The binder covered a mostly helical face of the target, a type II toxin-antitoxin system RelE/ParE family toxin from Collinsella, along with the adjoining strands and loops. It was a minibinder of 81 residues. All structures and binding outcomes described here were computed, and none was measured in an assay.

Target sequence: MRFHVQETEAALEDLREALAYLNYSAGGSSASKHVLEAYEKAIGLLETMPDGFPLATDPLISSLGYRWIAVASYIAVYTVDRECGVVYIERIFRKSRNWRALLGA

Starting binder sequence: DEEELEEELEELKAAARELVVVAKERSDLSNAETVRLLNIIIDYRSVVRRVAFSGGESSKKKIKKIKKIKKKIKKVLKKYR

The predicted pose of the binder on its target:
């Protein structure tokens, strides 16, 4: 069964900020292209095996069903609505960020 | 019209696929050009999301949104052939 992967508005803004940051940083357009490629691969994996990636390690966040997948130097935090067949990408963070601030506005 | 909406969505997806290829494959883009293309790709995803989640909105309004972003993508694609 194939899931539909859809970003939240927050995730889309996170992605916009990430790609802009990379494009104007030391890595330039090569870094932003690399992240875009990794992101597309992550979407494909989530479409077919959304349960194949770890739950968040924080017990409260994990109990809400939040999982994560690596996207090059970033992570995509997502949830799965199996009844509707949808994967929601909730946020996109740099790997170096501490998870304790996740999903807070 | 539901049939027209589906057709417009397919045309939008095809145009967006071409734009993603340009953003990924061209090695001659400046940083500013790359950011512009990436922002348009993200705008495309936002339109798809809004069309999918606007259950009370008429098909005519949805088609108008699709045509607007499709026109923007096609205009940019002409620059890169």
């Amino acid at each position: 069964m194939r899931f539909h992967v859809q970003e939240t508005e927050a995730a889309l803004e996170d992605l916009r900020e990430a790609l802009a940051y990379l494009n104007y940083s030391a890595g330039g357009s090569s870094a932003s292209k690399h992240v875009l490629e990794a992101y597309e691969k992550a979407i494909g994996l989530l479409e077919t095996m959304p349960d194949g990636f770890p739950l968040a390690t924080d017990p409260l966040i994990s109990s809400l069903g939040y999982r994560w997948i690596a996207v090059a130097s970033y992570i995509a935090v997502y949830t799965v609505d199996r009844e509707c067949g949808v994967v929601y990408i909730e946020r996109i963070f740099r790997k170096s960020r501490n998870w304790r601030a996740l999903l807070g506005a | 019209d539901e049939e027209e909406l589906e057709e417009e969505l397919e045309e939008l997806k095809a145009a967006a696929r071409e734009l993603v290829v340009v953003a990924k494959e061209r090695s001659d883009l400046s940083n500013a050009e790359t950011v512009r293309l990436l922002n348009i790709i993200i705008d495309y995803r936002s339109v798809v999301r809004r069309v999918a989640f606007s259950g009370g909105e008429s098909s005519k309004k949805k088609i108008k949104k699709i045509k607007k972003i499709k026109k923007k993508i096609k205009k940019v694609l002409k620059k890169y052939r």

The first mutant, N31→H + R49→Y, altered the binder's second helix. Neither original residue had assignable contacts, because the starting design could not be placed reliably on the target. The variant seemed, by prediction, to bind less strongly than the starting design. Its placement was also uncertain, leaving no structural explanation.

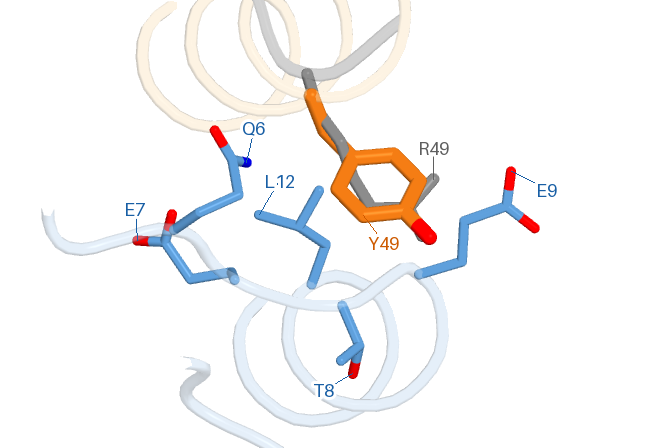
R49→Y is shown near target Q6, E7, T8, E9 and L12, with the old side chain gray, the new one orange and target residues blue. Dashes in these pictures mark polar contacts in a single prediction; the text counts only contacts that most of the models share.

V35→L changed another second-helix residue with no defined contacts. It made for a far better predicted binder and became the running best. The complex now had a defined arrangement, with L35 resting on target A20. Leucine's longer reach and greater helix preference may both have helped.

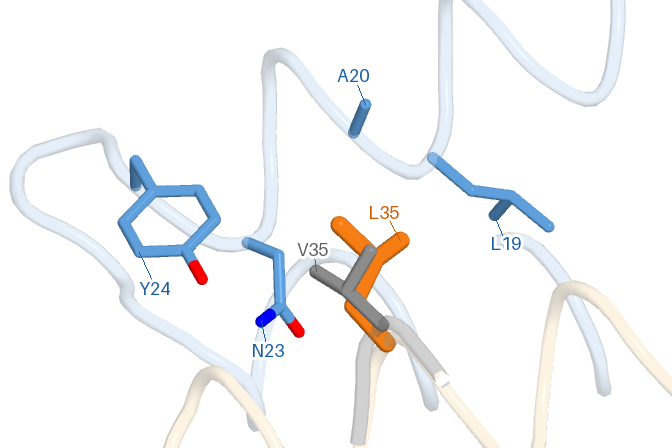
V35→L is shown with target L19, A20, N23 and Y24.

S46→K + R49→M lay further along that helix. S46 had grazed target L12, while R49 had lain against target Q6, T8 and E9 and hydrogen-bonded to the E7 backbone. Predicted affinity rose, and both replacements were kept. K46 formed salt bridges with target E9 and E13 and leaned on L12, despite the like charge of R16 nearby. M49 retained arginine's packing. The new charge pairs were a plausible cause, but this mutant did not separate the replacements.

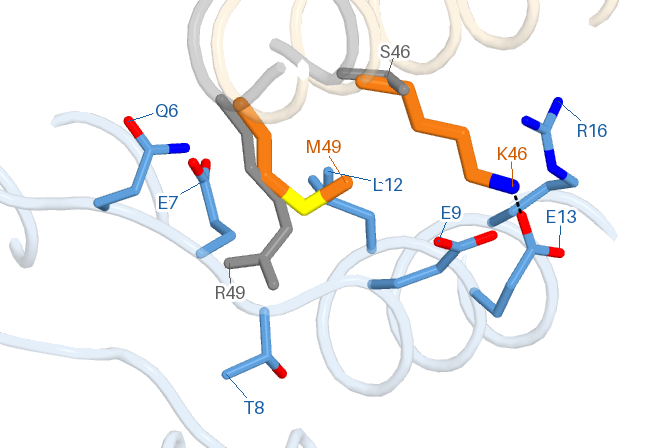
S46→K and R49→M are shown with target Q6 to E9, L12, E13 and R16.

In D43→E + M49→F, D43 had been paired with target R16, and M49 had lain along target Q6, T8 and E9. Modelled binding worsened. F49 added contact with target E7, but E43 found no stable partner, and the binder's I42 and K46 lost their hold on target L12 and E9, respectively. Either the longer acid or the rigid ring could have disturbed the fit.

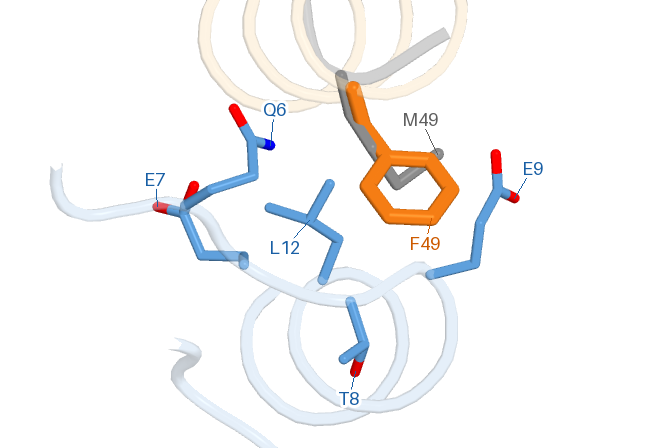
M49→F is shown with target Q6 to E9 and L12.

The reversion L35→V removed a leucine seated against target A20 and Y24. This variant was predicted to bind less strongly than the running best. V35 met target N23 and Y24 but not A20, and the backbone of binder N31 lost its hydrogen bond to target N23. The short, β-branched side chain probably seated this end of the helix less well.

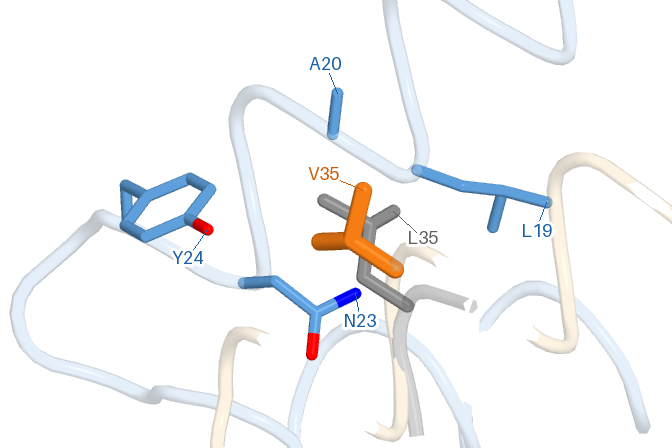
L35→V is shown with target L19, A20, N23 and Y24.

K46→S, also a reversion, removed the lysine that bridged target E9 and E13. It made for a worse binder in the model, with serine only brushing target L12. Since M49 remained, this isolated a contribution from K46, probably through its positive charge and long aliphatic stem.

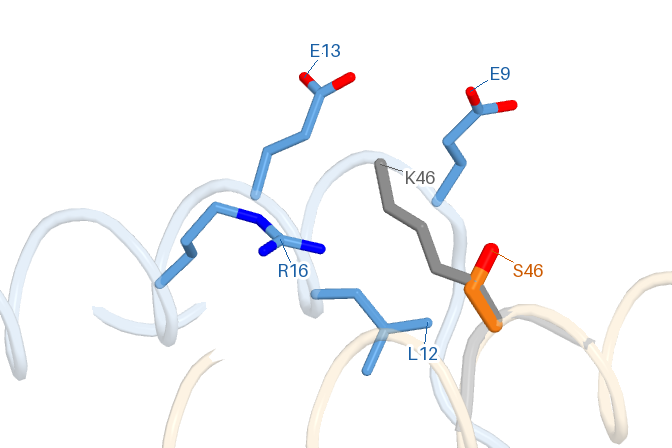
K46→S is shown with target E9, L12, E13 and R16.

R45→K exchanged a second-helix arginine that paired with target E7 and lay against L12. Computed affinity rose, and K45 was carried forward. Lysine kept both interactions, while binder L35 gained contact with target N23 and binder M49 left target Q6. These small shifts did not clearly explain the gain.

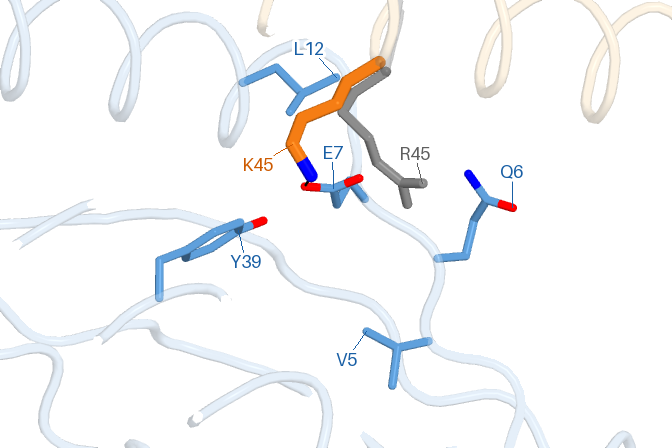
R45→K is shown with target V5, Q6, E7, L12 and Y39.

I41→L altered a second-helix residue that only skimmed target L36. Predicted binding worsened sharply. Leucine made the same marginal contact, so the interface did not account for the loss.

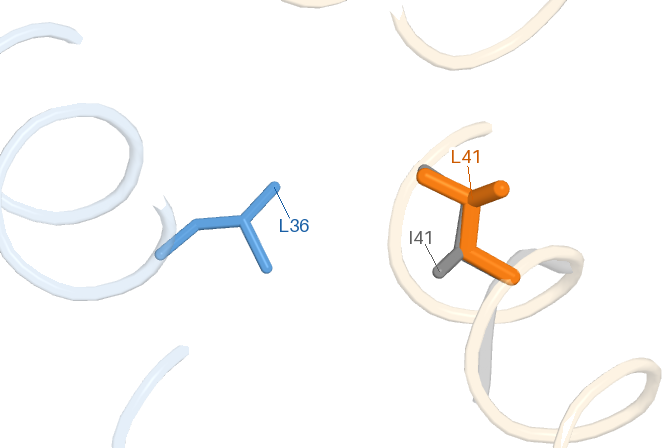
I41→L is shown beside target L36.

L35→T replaced the leucine now resting on target A20, N23 and Y24. The variant was expected to bind far less strongly than the running best. T35 hydrogen-bonded to target N23 and Y24 but missed A20, and binder N31 lost its bond to the target S29 backbone. Threonine, like valine, is β-branched, a shape that may have suited this helical position poorly.

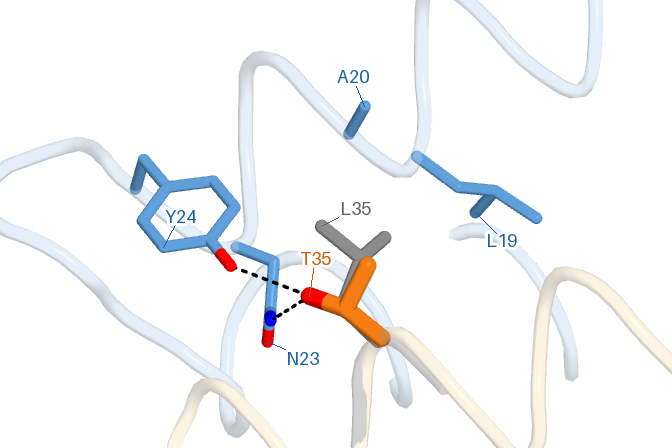
L35→T is shown with target L19, A20, N23 and Y24.

I41→T returned to the isoleucine at the fringe of target L36. It made for a far worse predicted binder, and T41 had no lasting contact with the target. Since leucine had also fared badly, isoleucine's particular shape may have mattered for packing within the binder itself.

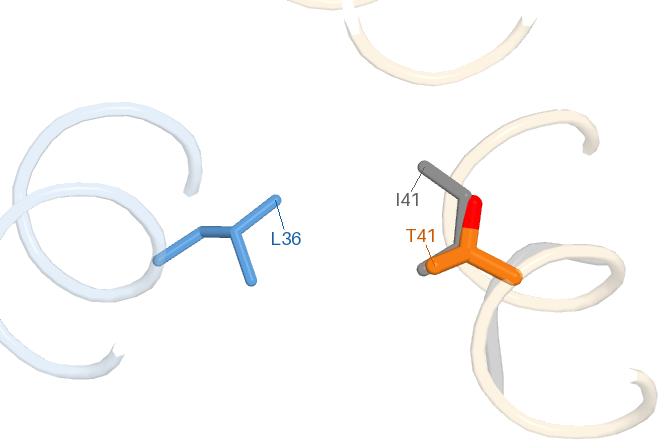
I41→T is shown beside target L36.

R26→G lay in the loop between the binder's first and second helices, where the R26 backbone hydrogen-bonded to target K33. Modelled affinity fell. That bond disappeared, as did the bond from binder N31 to target S29 and the distant salt bridges from binder K46 and R50 to target E9. Glycine may have loosened the loop and let the binder shift.

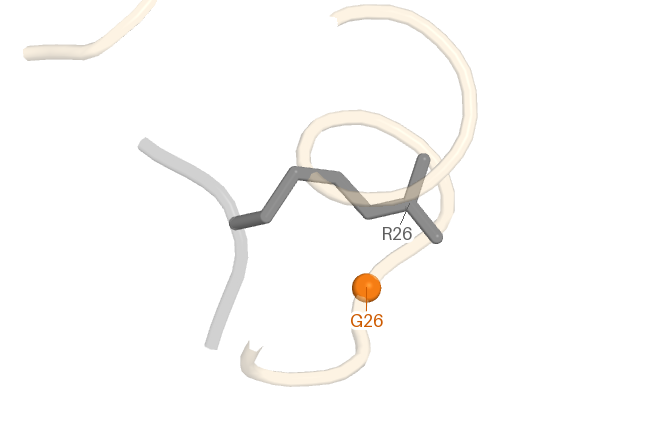
R26→G is shown with the old binder overlaid on the new pose and no target residue near enough to draw.

N39→W replaced a second-helix asparagine that hydrogen-bonded to target R16. Computed binding worsened greatly, and the binder could no longer be placed with confidence. The bulky indole probably did not fit where a small polar group had met the arginine.

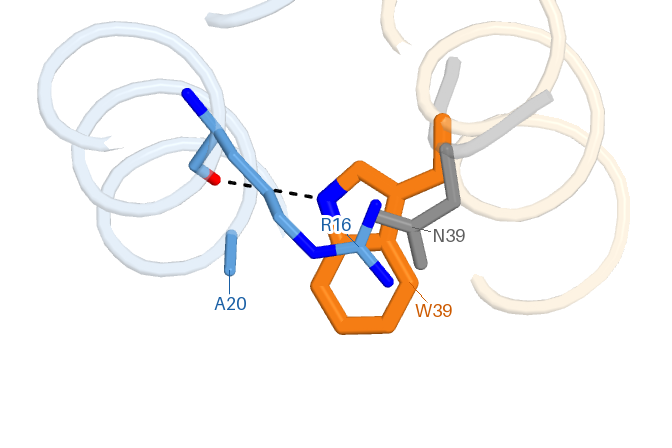
N39→W is shown with target R16 and A20.

L35→N again varied the leucine lying on target A20, N23 and Y24. The variant was predicted to bind about as strongly as the running best, and L35 stayed. N35 retained only Y24 as a partner, so neither hydrophobicity nor contact with target A20 appeared essential. Asparagine, like leucine, branches further from the backbone than valine or threonine, which may explain why it was tolerated.

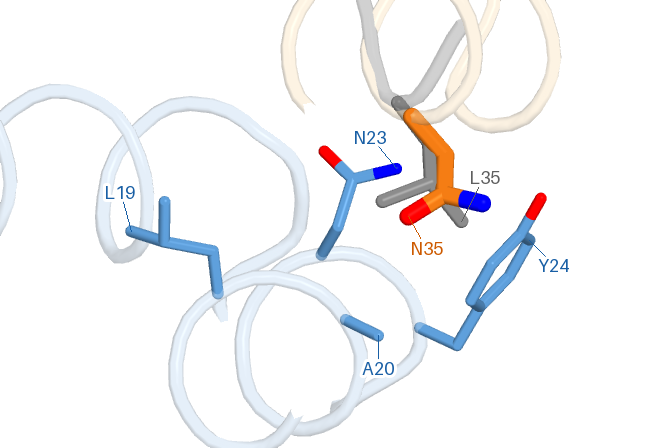
L35→N is shown with target L19, A20, N23 and Y24.

K24→E + R26→E + L38→N spanned the first helix, the loop and the second helix. K24 had paired with target E40, the R26 backbone had bonded to target K33, and L38 had rested on target L19. The combination made for a far worse binder in the model. E26 kept the backbone bond, but E24 lost the salt bridge and approached the like charge of target E37, while N38 put a polar amide against L19. Repulsion and poorer hydrophobic packing could each have contributed.

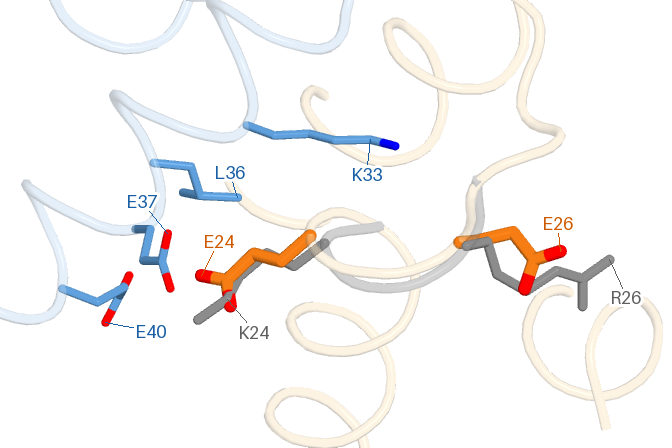
K24→E and R26→E are shown with target K33, L36, E37 and E40.

A32→L + I42→E + K45→R fell within the second helix. A32 had lightly touched target N23 and Y24, I42 had nestled among target L12, L15, R16 and L19, and K45 had engaged target E7 and L12. Predicted affinity fell steeply, and no reliable arrangement remained. Burying a glutamate among leucines was a likely penalty, although it was not isolated and arginine had already proved less favorable at binder position 45.

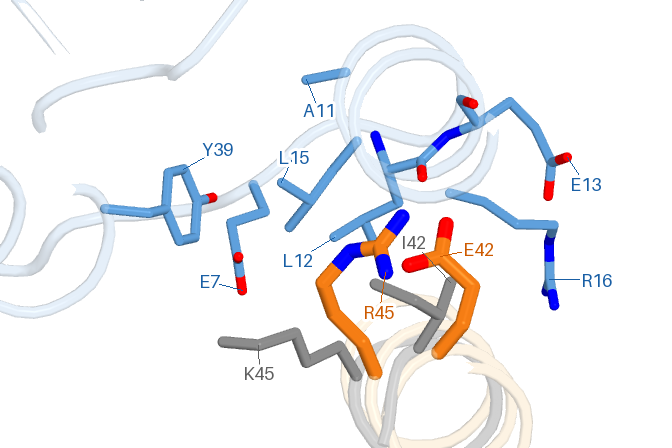
I42→E and K45→R are overlaid on the earlier design's pose, near target E7, L12, L15, R16 and Y39.

In K24→I + N31→Q + A32→E, K24 had bridged to target E40 and A32 had grazed target N23 and Y24. N31 had lain against target Y24 and hydrogen-bonded to N23 and the S29 backbone. Modelled binding improved, and all three replacements were retained. I24 traded the salt bridge for packing against target L36 and E37. Q31 kept the N23 and Y24 interactions without S29, and E32 only brushed Y24. A nonpolar neighbor may have suited L36, but no single replacement could be credited.

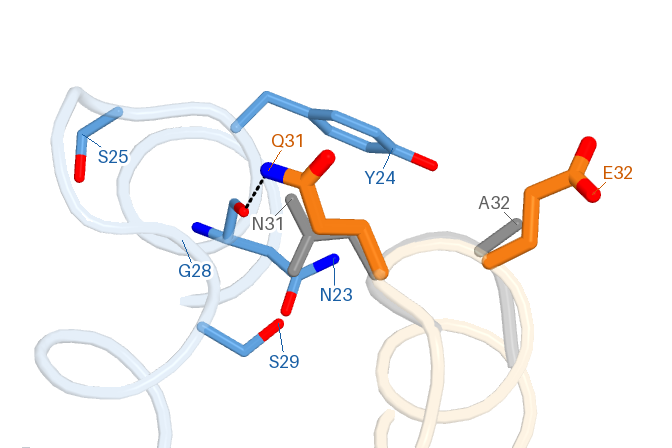
N31→Q and A32→E are shown with target N23, Y24, S25, G28 and S29.

R50→K changed a second-helix arginine paired with target E9. The variant was expected to bind about as strongly as the running best, and R50 stayed. K50 made no persistent contact, and binder K46 also lost its bridge to E9, suggesting that pairing with this glutamate was dispensable.

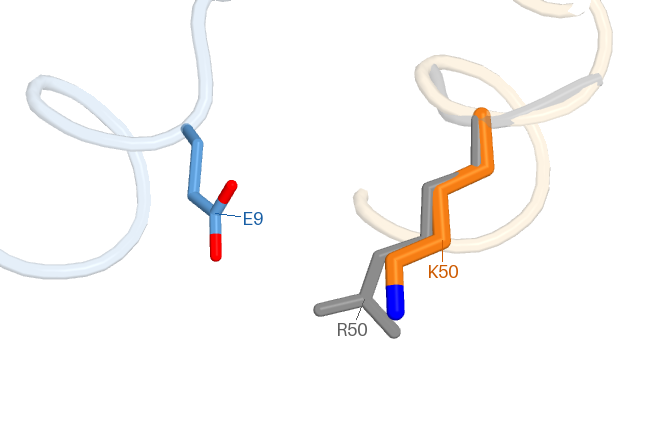
R50→K is shown beside target E9.

S27→D + I42→V replaced a loop serine that skimmed target K33 and the isoleucine lying against target L15 and R16. It made for a far worse predicted binder, whose position on the target was unresolved. Valine may have underfilled the hydrophobic site, though an effect of aspartate on the loop could not be excluded.

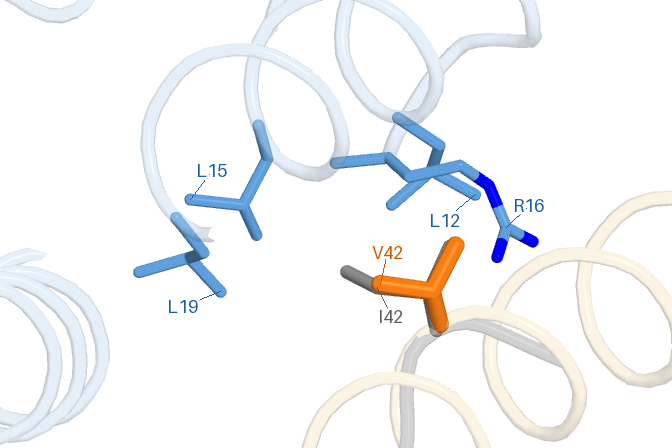
I42→V is overlaid on the earlier design's pose, with target L12, L15, R16 and L19.

The best design overall carried K24→I + N31→Q + A32→E + V35→L + R45→K + S46→K + R49→M. It had a confidently modelled interface and was predicted to bind far better than the starting design.

Final binder sequence: DEEELEEELEELKAAARELVVVAIERSDLSQEETLRLLNIIIDYKKVVMRVAFSGGESSKKKIKKIKKIKKKIKKVLKKYR

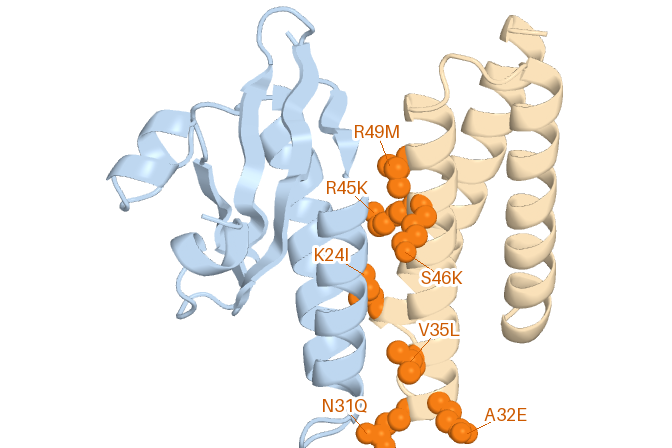
The final complex is shown with the target pale blue, the binder pale orange and side chains that differ from the start as orange spheres.

Overall, the predictions favored a helix with nonpolar L38, I42 and M49 along target L19, L15 and L12, flanked by complementary polar groups. Binder K45 paired with target E7 and E40, binder K46 with target E9 and E13, and binder N39 and D43 met target R16. At one end, binder L35 and Q31 engaged target A20, N23 and Y24, with binder I24 against target L36 and the R26 backbone bonded to target K33. At the other, binder F53, which was never varied, lay against target Q6 and Y88.

Within the binder, the predictions favored lysine at 45 and 46, isoleucine at 41, and leucine or asparagine at 35, while position 50 accepted either arginine or lysine. They disfavored β-branching at 35, glycine at 26 and a bulky ring at 39. Less certainly, because these came only in combinations, they also argued against an acid at 24, a polar residue at 38, and a charged or smaller residue at 42.